# Tuning an antibody Fv against a DUF3572 family protein

Target, a DUF3572 family protein from Pseudomonadota: MARPGKKPSALDREAAEAIALQGLTFLAEDAARMLRFLKLTGLELDEVRGRAGTPELSLAVLEHLAGDESLLLVFAASRGVAAESVSRAIALLDGAHL

Starting Fv, with heavy chain (HC) and light chain (LC) each numbered sequentially: VH: EVQLQQSGAELVKPGASVKLSCKASGYTFTDYIIYWVKQRPGQGPEWIGEIVVARGITKFNEKFKSKATLTVDKSSSTAYIQLSSLTSEDSAVYYCSSYKTKDNYGGAIDYWGQGTTLTVSS VL: DVVMTQTPKFLLVSAGDRVTITCKASQSIDSLLAWYQQKPGQSPKLLIYYGSKRYTGVPDRFTGSGYGTDFTFTISAVQAEDLAVYFCQQSSARSVTFGGGTKLEIK

The predicted pose of the binder on its target:
Amino acid sequence: MARPGKKPSALDREAAEAIALQGLTFLAEDAARMLRFLKLTGLELDEVRGRAGTPELSLAVLEHLAGDESLLLVFAASRGVAAESVSRAIALLDGAHL
Amino acid sequence: EVQLQQSGAELVKPGASVKLSCKASGYTFTDYIIYWVKQRPGQGPEWIGEIVVARGITKFNEKFKSKATLTVDKSSSTAYIQLSSLTSEDSAVYYCSSYKTKDNYGGAIDYWGQGTTLTVSS
Amino acid sequence: DVVMTQTPKFLLVSAGDRVTITCKASQSIDSLLAWYQQKPGQSPKLLIYYGSKRYTGVPDRFTGSGYGTDFTFTISAVQAEDLAVYFCQQSSARSVTFGGGTKLEIK
Repeated sequence: MARPGKKPSALDREAAEAIALQGLTFLAEDAARMLRFLKLTGLELDEVRGRAGTPELSLAVLEHLAGDESLLLVFAASRGVAAESVSRAIALLDGAHL
Repeated sequence: EVQLQQSGAELVKPGASVKLSCKASGYTFTDYIIYWVKQRPGQGPEWIGEIVVARGITKFNEKFKSKATLTVDKSSSTAYIQLSSLTSEDSAVYYCSSYKTKDNYGGAIDYWGQGTTLTVSS
Repeated sequence: DVVMTQTPKFLLVSAGDRVTITCKASQSIDSLLAWYQQKPGQSPKLLIYYGSKRYTGVPDRFTGSGYGTDFTFTISAVQAEDLAVYFCQQSSARSVTFGGGTKLEIK
């Protein structure tokens, strides 16, 4: 992190949730990606639909991507998103302190 | 080389319980989902349930929900199935098998144990 | 629950014959279907995953196709070593279901 002391704003959180939504649609585009996500989280598809847009689901999606480097790199390339922005988004949504 | 080594054959009486083991080697155990499958002679396999090793999350075929308990011991890389209230209907070969969570095989099972024969006899 | 209906249950063929086995799912499973070979006294062995992709080391004579509910497994030219039971498998977040199997005999 090159800029310590920067505080998150509502716009930063909105951007983090937008990345999470891109993550969810990326997983949904491939049946095998979605199956793997559902199995590892214990979620079912109707639960994912019912929790779309919640911080809990957003974090689950982002953490899933961050936990698999090759999947993360494919996501980043396909969506034009910097891979490090996923871990930044996790920190913003989780409220973790650095 | 990935291997799933299952415990030896069991001969048990009706009404008893049995615990079968499945020791994994040659891979990072927490990267896998362990499946348990029952197969009686001349019949297709039946999925009993699964356990996500990293988090301990389980799911079961409804038919086996009250019959089977699935656990893991991460320190020994061993998965267990406990079968309770045994009847002759539980006589079968039991397989553990695995699905690597980081491979995109669409839920296909790429590693199978050698099977454990369970015989329930009075 | 997804029901997998596999046909036929038994095939007797000559070496070199083309074999076709089908699995029909009671609801769409997209491409999340696998095919296995189980030789006598052995554990199942993965042949095809994701409907049509050959697993590592599987000979070219084994192929799979299909999407949604109707899936086909083909052996283009059967060899004596292909004597086995073959079965399909679907996986979903809720359940895993196998086809009933097809016993393949040569001669």

All structures and binding outcomes here are computational predictions, and none was measured.

## 1. HC Y105L and LC A93S

With HC Y105L and LC A93S, predicted affinity was higher, and this variant became the current lead. In CDR-L3, the serine kept alanine's contact with target L38 and used its hydroxyl to hydrogen-bond to target E44. HC R55 also gained a hydrogen bond to the target's L40 backbone. HC position 105, in CDR-H3, made no lasting contact with either side chain. The new bonds may have helped, but neither mutation could be credited alone.

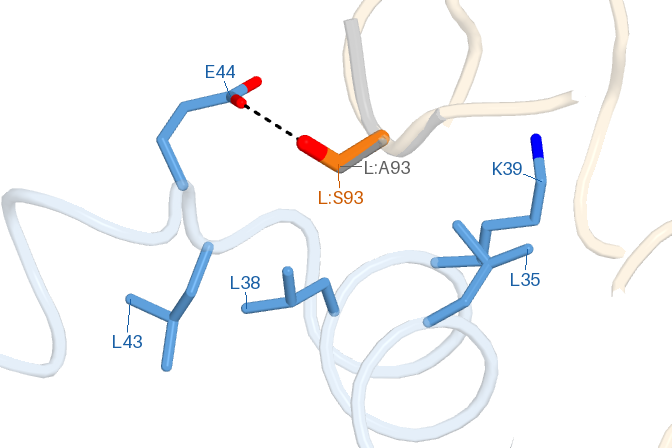
LC A93S near target L38 and E44, with the old side chain gray, the new one orange and target residues blue. Throughout, dashed lines are the polar contacts of just the one model drawn; some don't hold up in repeat predictions, and the text doesn't count them.

## 2. HC Y99D and LC D30W

Adding HC Y99D and LC D30W gave much higher predicted affinity, and both were carried forward. In CDR-H3, the tyrosine had only grazed R36 on a target helix, whereas aspartate offered a complementary charge and formed a salt bridge. In CDR-L1, tryptophan lay against target A31, as aspartate had.

Elsewhere, HC V52 settled against target L40, HC N104 hydrogen-bonded to the target's A32 backbone, and LC S91 to target K39. LC Y50 lost its hydrogen bond to target D30.

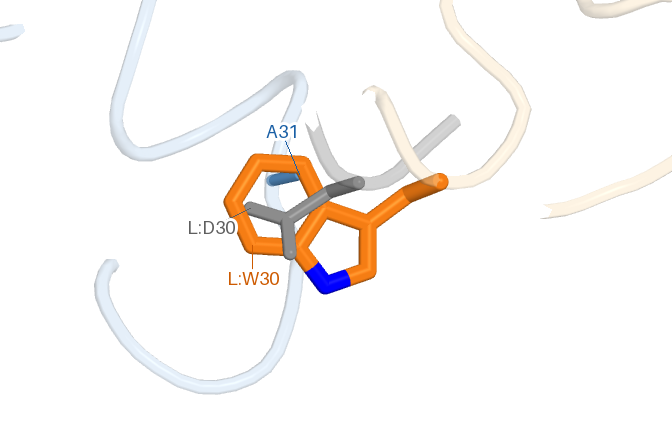
LC D30W beside target A31.

## 3. HC R55I

The HC R55I variant was predicted to bind more weakly than the current lead and was dropped. This CDR-H2 arginine had only brushed target L40 and T41. Isoleucine rested against T41, but HC I57 lost its own contact there. One contact thus replaced another, and a greasy side chain may suit this peripheral position less well than a long polar one.

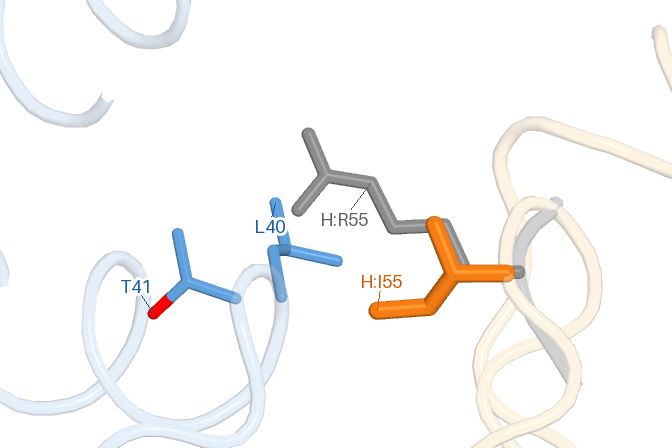
HC R55I near target L40 and T41.

## 4. HC Y35R and LC S91Q

Combining HC Y35R with LC S91Q made predicted affinity much lower. Both positions bordered target K39. The CDR-H1 tyrosine had touched it lightly, while arginine found no stable partner. Glutamine pressed against target L35 and K39 without serine's hydrogen bond, and the lysine's packing shifted from HC I33 to HC E50. Extra positive charge or crowding around the lysine could explain the loss.

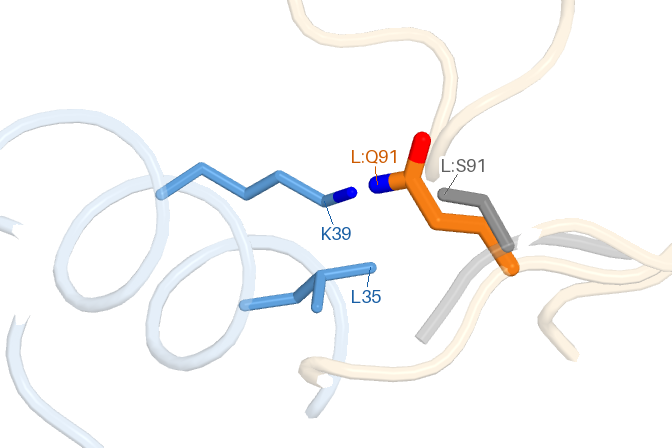
LC S91Q with target L35 and K39.

## 5. LC W30D and LC S93A

The reversions LC W30D and LC S93A left predicted affinity about the same, so the current lead kept W30 and S93. Aspartate still met target A31. Alanine gave up the contact with target L38 and the hydrogen bond to E44, while LC R94 shifted its packing from target E44 to L38 and G42. The hydrogen bond from LC S91 to target K39 also disappeared.

This variant differed from the start only by HC Y99D and Y105L, suggesting that the heavy chain supplied most of the earlier gains.

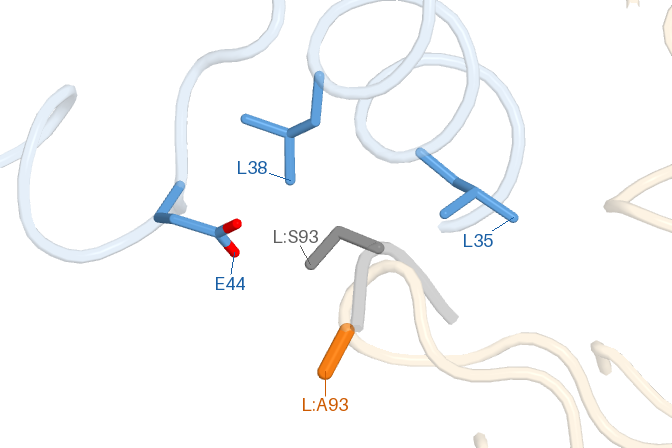
LC S93A near target L35, L38 and E44.

## 6. HC G56D and LC W30S

HC G56D with LC W30S produced little change in predicted affinity and was not retained. Neither glycine nor aspartate at this CDR-H2 position engaged the target. At LC position 30, serine only skimmed target A31, which tryptophan had rested against. Together with the previous variant, this suggested that the large ring was dispensable.

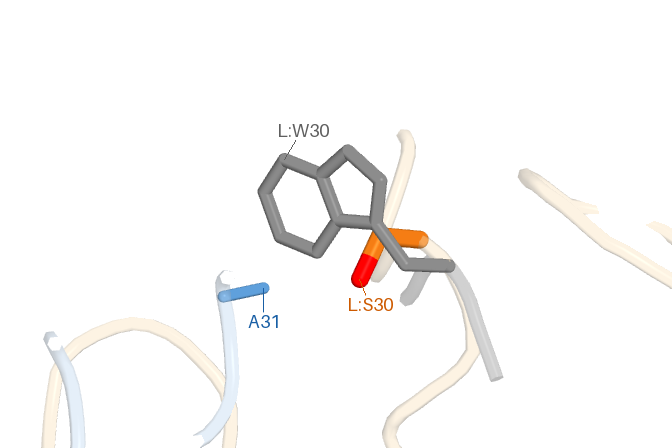
LC W30S beside target A31.

## 7. HC I57G and HC L105I

Predicted affinity was lower with HC I57G and HC L105I. Glycine removed the CDR-H2 side chain covering target T41 and G42, where a helix gives way to a loop. HC R55 picked up T41 and hydrogen-bonded to the target's K39 backbone, apparently without compensating. At HC position 105, leucine's faint contact with target R36 vanished. Lost packing at I57 was a plausible cause, though the mutations were not separated.

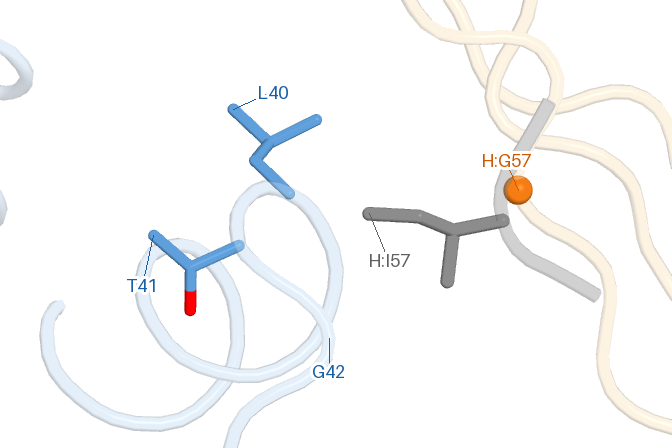
HC I57G near target L40, T41 and G42.

## 8. LC S91Y and LC S92D

A variant carrying LC S91Y and LC S92D was predicted to bind far more weakly. In the current lead, S91 hydrogen-bonded to target K39, and S92 lay at the fringe of target L35 and K39. The mutant could not be placed reliably, so its contacts were unknown. An aromatic ring may not fit where the small S91 sat.

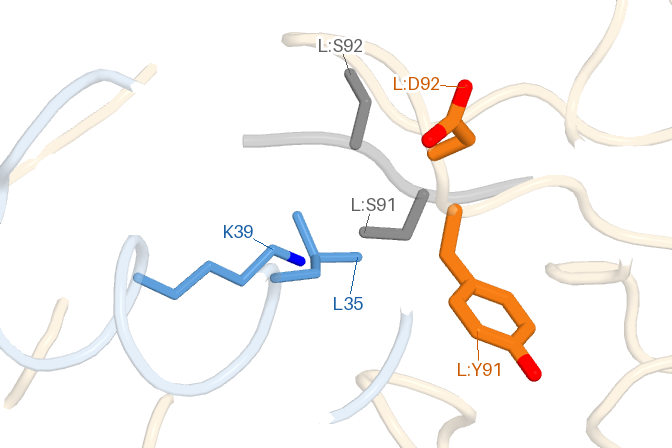
LC S91Y and S92D with target L35 and K39.

## 9. HC Y35Q and LC S91W

Pairing HC Y35Q with LC S91W also led to much lower predicted affinity. The mutations replaced the tyrosine bordering target K39 and the serine bonded to it, and again no trustworthy binding arrangement emerged. Excess bulk at LC position 91 fitted the pattern, but losing the HC tyrosine could also have mattered.

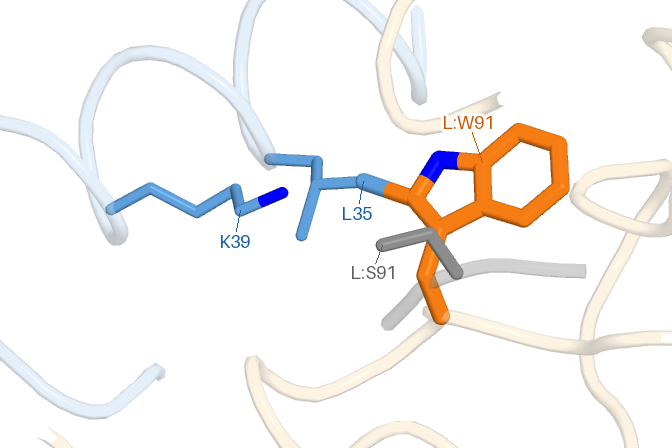
LC S91W with target L35 and K39.

## 10. HC Y35W and HC R55T

With HC Y35W and HC R55T, the Fv was predicted to bind much more weakly. The light contacts of HC Y35 with target K39, and of HC R55 with target L40 and T41, were lost, although HC E50 gained packing against K39. Such small changes hardly explained so large a drop. Every replacement of HC Y35 had fared badly, always alongside another mutation, so it may help shape the binding site.

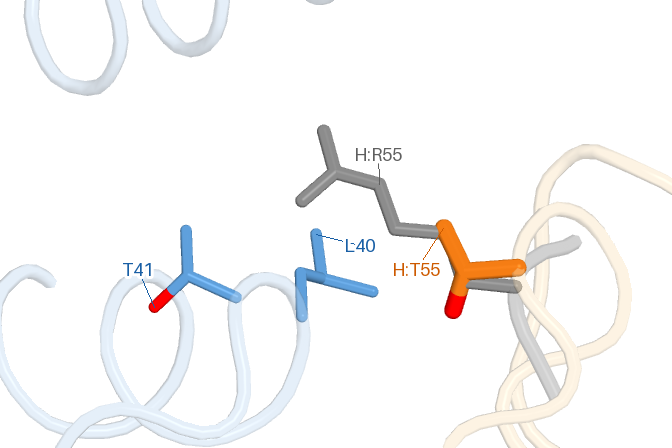
HC R55T near target L40 and T41.

## 11. HC R55Q and LC S92D

HC R55Q plus LC S92D left predicted affinity essentially unchanged, and the current lead stayed. Glutamine still grazed target L40, consistent with a long polar residue sufficing there. Aspartate stayed as loosely associated with target L35 and K39 as serine had been, and HC K102 gained a hydrogen bond to the target's G67 backbone. Tolerance of S92D here pointed to S91Y as the likelier problem in variant 8.

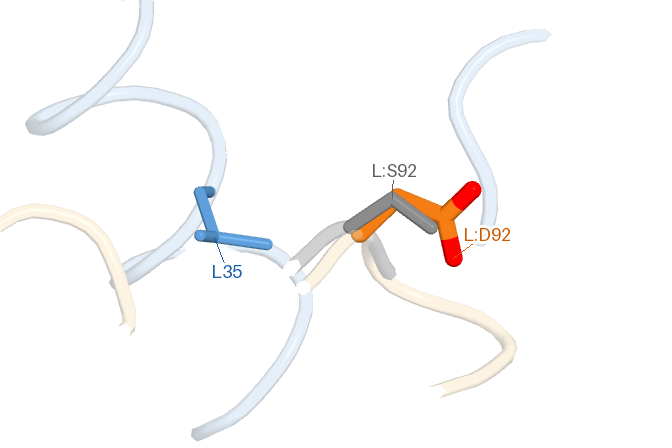
LC S92D beside target L35.

## 12. HC I33M and HC N104R

For HC I33M with HC N104R, predicted affinity was far lower. In CDR-H1, methionine preserved isoleucine's contacts with target K39 and L40. The CDR-H3 asparagine had nestled against target A32 and R36 and hydrogen-bonded to the A32 backbone; arginine instead formed a salt bridge with target D68. LC Y50 regained its bond to target D30. The new charge pair probably could not replace asparagine's close fit, though methionine may have contributed to the drop.

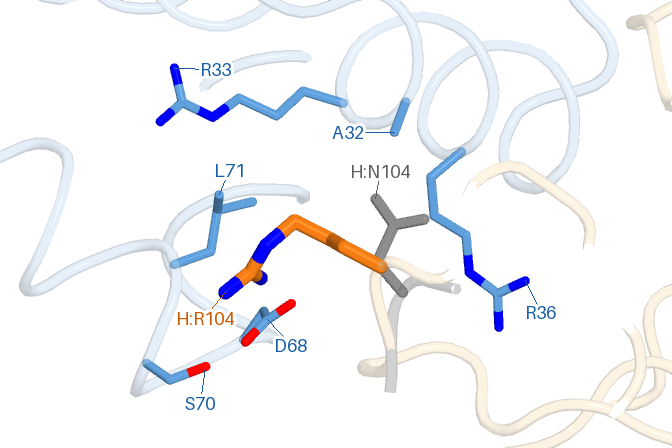
HC N104R among target A32, R33, R36 and D68.

## 13. LC S92W

LC S92W alone was predicted to bind about as tightly as the current lead and was not adopted. Where serine had made only glancing contacts, tryptophan spread across target A31, M34 and L35. LC R94 gained contact with target L38, but LC S93 lost its hold on L38 and E44, and LC S91 its bond to K39. The added hydrophobic packing seemed to be offset by losses along CDR-L3.

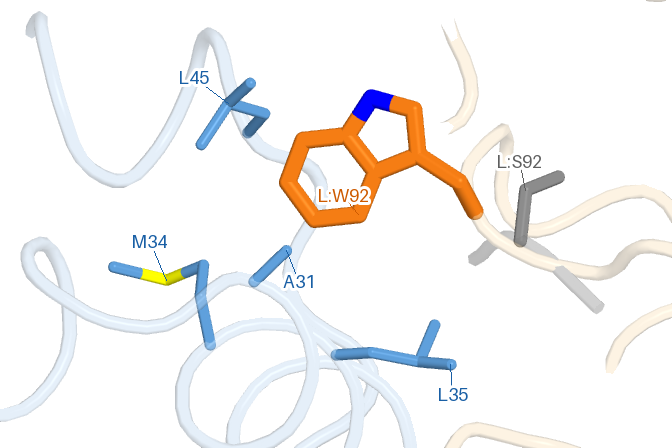
LC S92W against target A31, M34 and L35.

## 14. HC Y32L

The single mutation HC Y32L gave higher predicted affinity, and this variant became the current lead. Neither tyrosine nor leucine at this CDR-H1 position made sustained contact with the target, so the contacts did not explain the gain. An indirect effect on the neighbouring loops was possible.

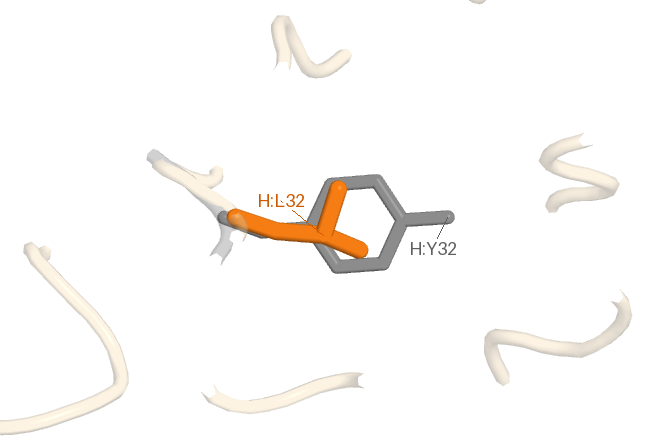
HC Y32L, with no target residue close enough to be drawn.

## 15. HC L105M and HC G106T

HC L105M and HC G106T together were predicted to bind much more weakly. Methionine lost leucine's slight contact with target R36. Glycine had lain lightly against target A32 and L35, whereas threonine leaned on R36, and HC N104 lost both its packing and its backbone hydrogen bond at A32. A branched residue replacing flexible glycine may have reshaped CDR-H3, although the methionine's role was unresolved.

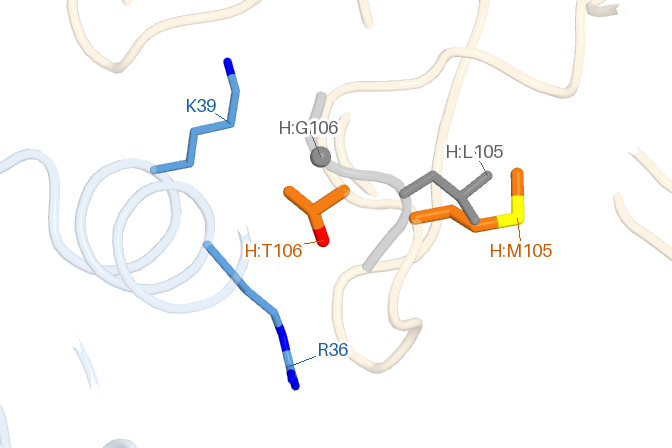
HC G106T and L105M near target R36 and K39, with the old binder laid onto the new pose.

## 16. HC G106P and LC S91T

Introducing HC G106P and LC S91T resulted in lower predicted affinity. Proline made firmer contact with target A32, and threonine traded serine's hydrogen bond to target K39 for packing against L35. The backbones of HC K100 and T101 lost their hydrogen bonds to target R36, and HC K59 left target G42. HC N104 bonded to R36 and HC D103 to target S70, but D103 also approached the like-charged target D68. Proline's rigidity may have disturbed the loop's grip on R36.

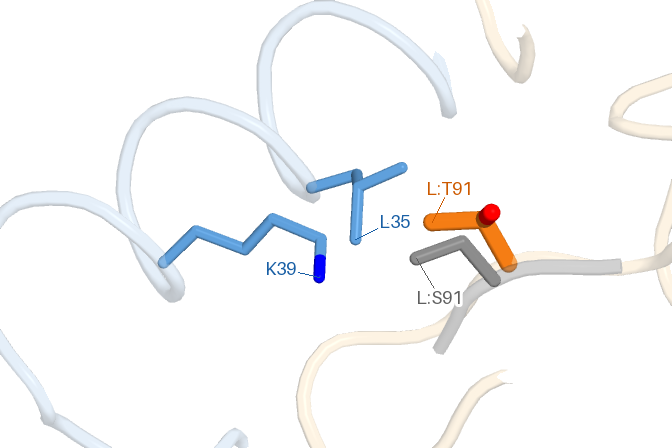
LC S91T with target L35 and K39.

## 17. HC D99T and LC S93V

With HC D99T and LC S93V, predicted affinity was much lower. Uncharged threonine lost the salt bridge to target R36. Valine kept the contact with target L38 but could not hydrogen-bond to E44. HC I33 also lost target K39, and HC K59 lost target G42 and its salt bridge to E44. Since variant 5 had tolerated losing the LC S93 hydroxyl, D99T was the stronger suspect, though valine's bulk could have contributed.

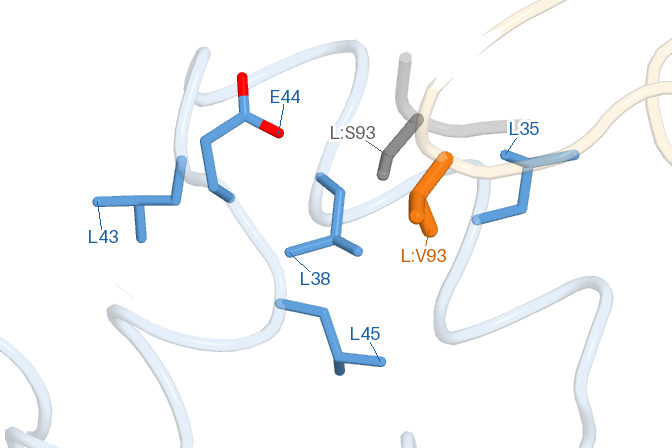
LC S93V near target L35, L38 and E44.

## The resulting design

Variant 14 was the best overall, carrying HC Y32L, Y99D and Y105L with LC D30W and A93S. Its interface was modelled with confidence, and it was predicted to bind much more tightly than the starting Fv.

Final sequence: VH: EVQLQQSGAELVKPGASVKLSCKASGYTFTDLIIYWVKQRPGQGPEWIGEIVVARGITKFNEKFKSKATLTVDKSSSTAYIQLSSLTSEDSAVYYCSSDKTKDNLGGAIDYWGQGTTLTVSS VL: DVVMTQTPKFLLVSAGDRVTITCKASQSIWSLLAWYQQKPGQSPKLLIYYGSKRYTGVPDRFTGSGYGTDFTFTISAVQAEDLAVYFCQQSSSRSVTFGGGTKLEIK

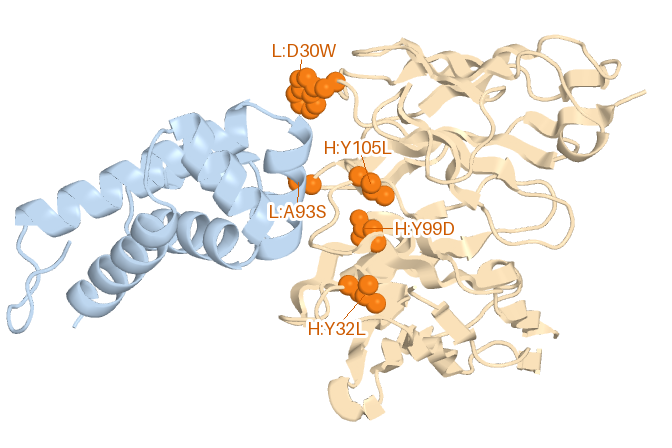
The whole final complex, with the target pale blue, the binder pale orange and side chains that differ from the start as orange spheres.

## What this target wants from a binder

The predictions favor acidic partners for the target's exposed helical charges: HC D99 for R36 and HC E50 for K39. They also favor a CDR-H3 that keeps its shape, with the HC K100 and T101 backbones bonded to target R36, a compact polar HC N104 against target A32, and glycine at HC position 106.

In the final model, hydrophobic HC I33, V52 and I57 covered target K39 to T41, while LC L32 and Y50 covered the patch around target A32. Basic HC K59 and LC R94 paired with target E44 and D46, respectively. LC positions 30 and 92 accepted varied side chains, and leucine was favored over tyrosine at HC position 32 for reasons that remained unclear.

The predictions argue for keeping HC Y35, a small serine at LC position 91 and a long polar residue at HC position 55. They argue against crowding target K39, removing the charge opposite target R36, or adding contacts that displace existing ones. Most of these preferences came from paired mutations, so they remain inferences about the individual residues.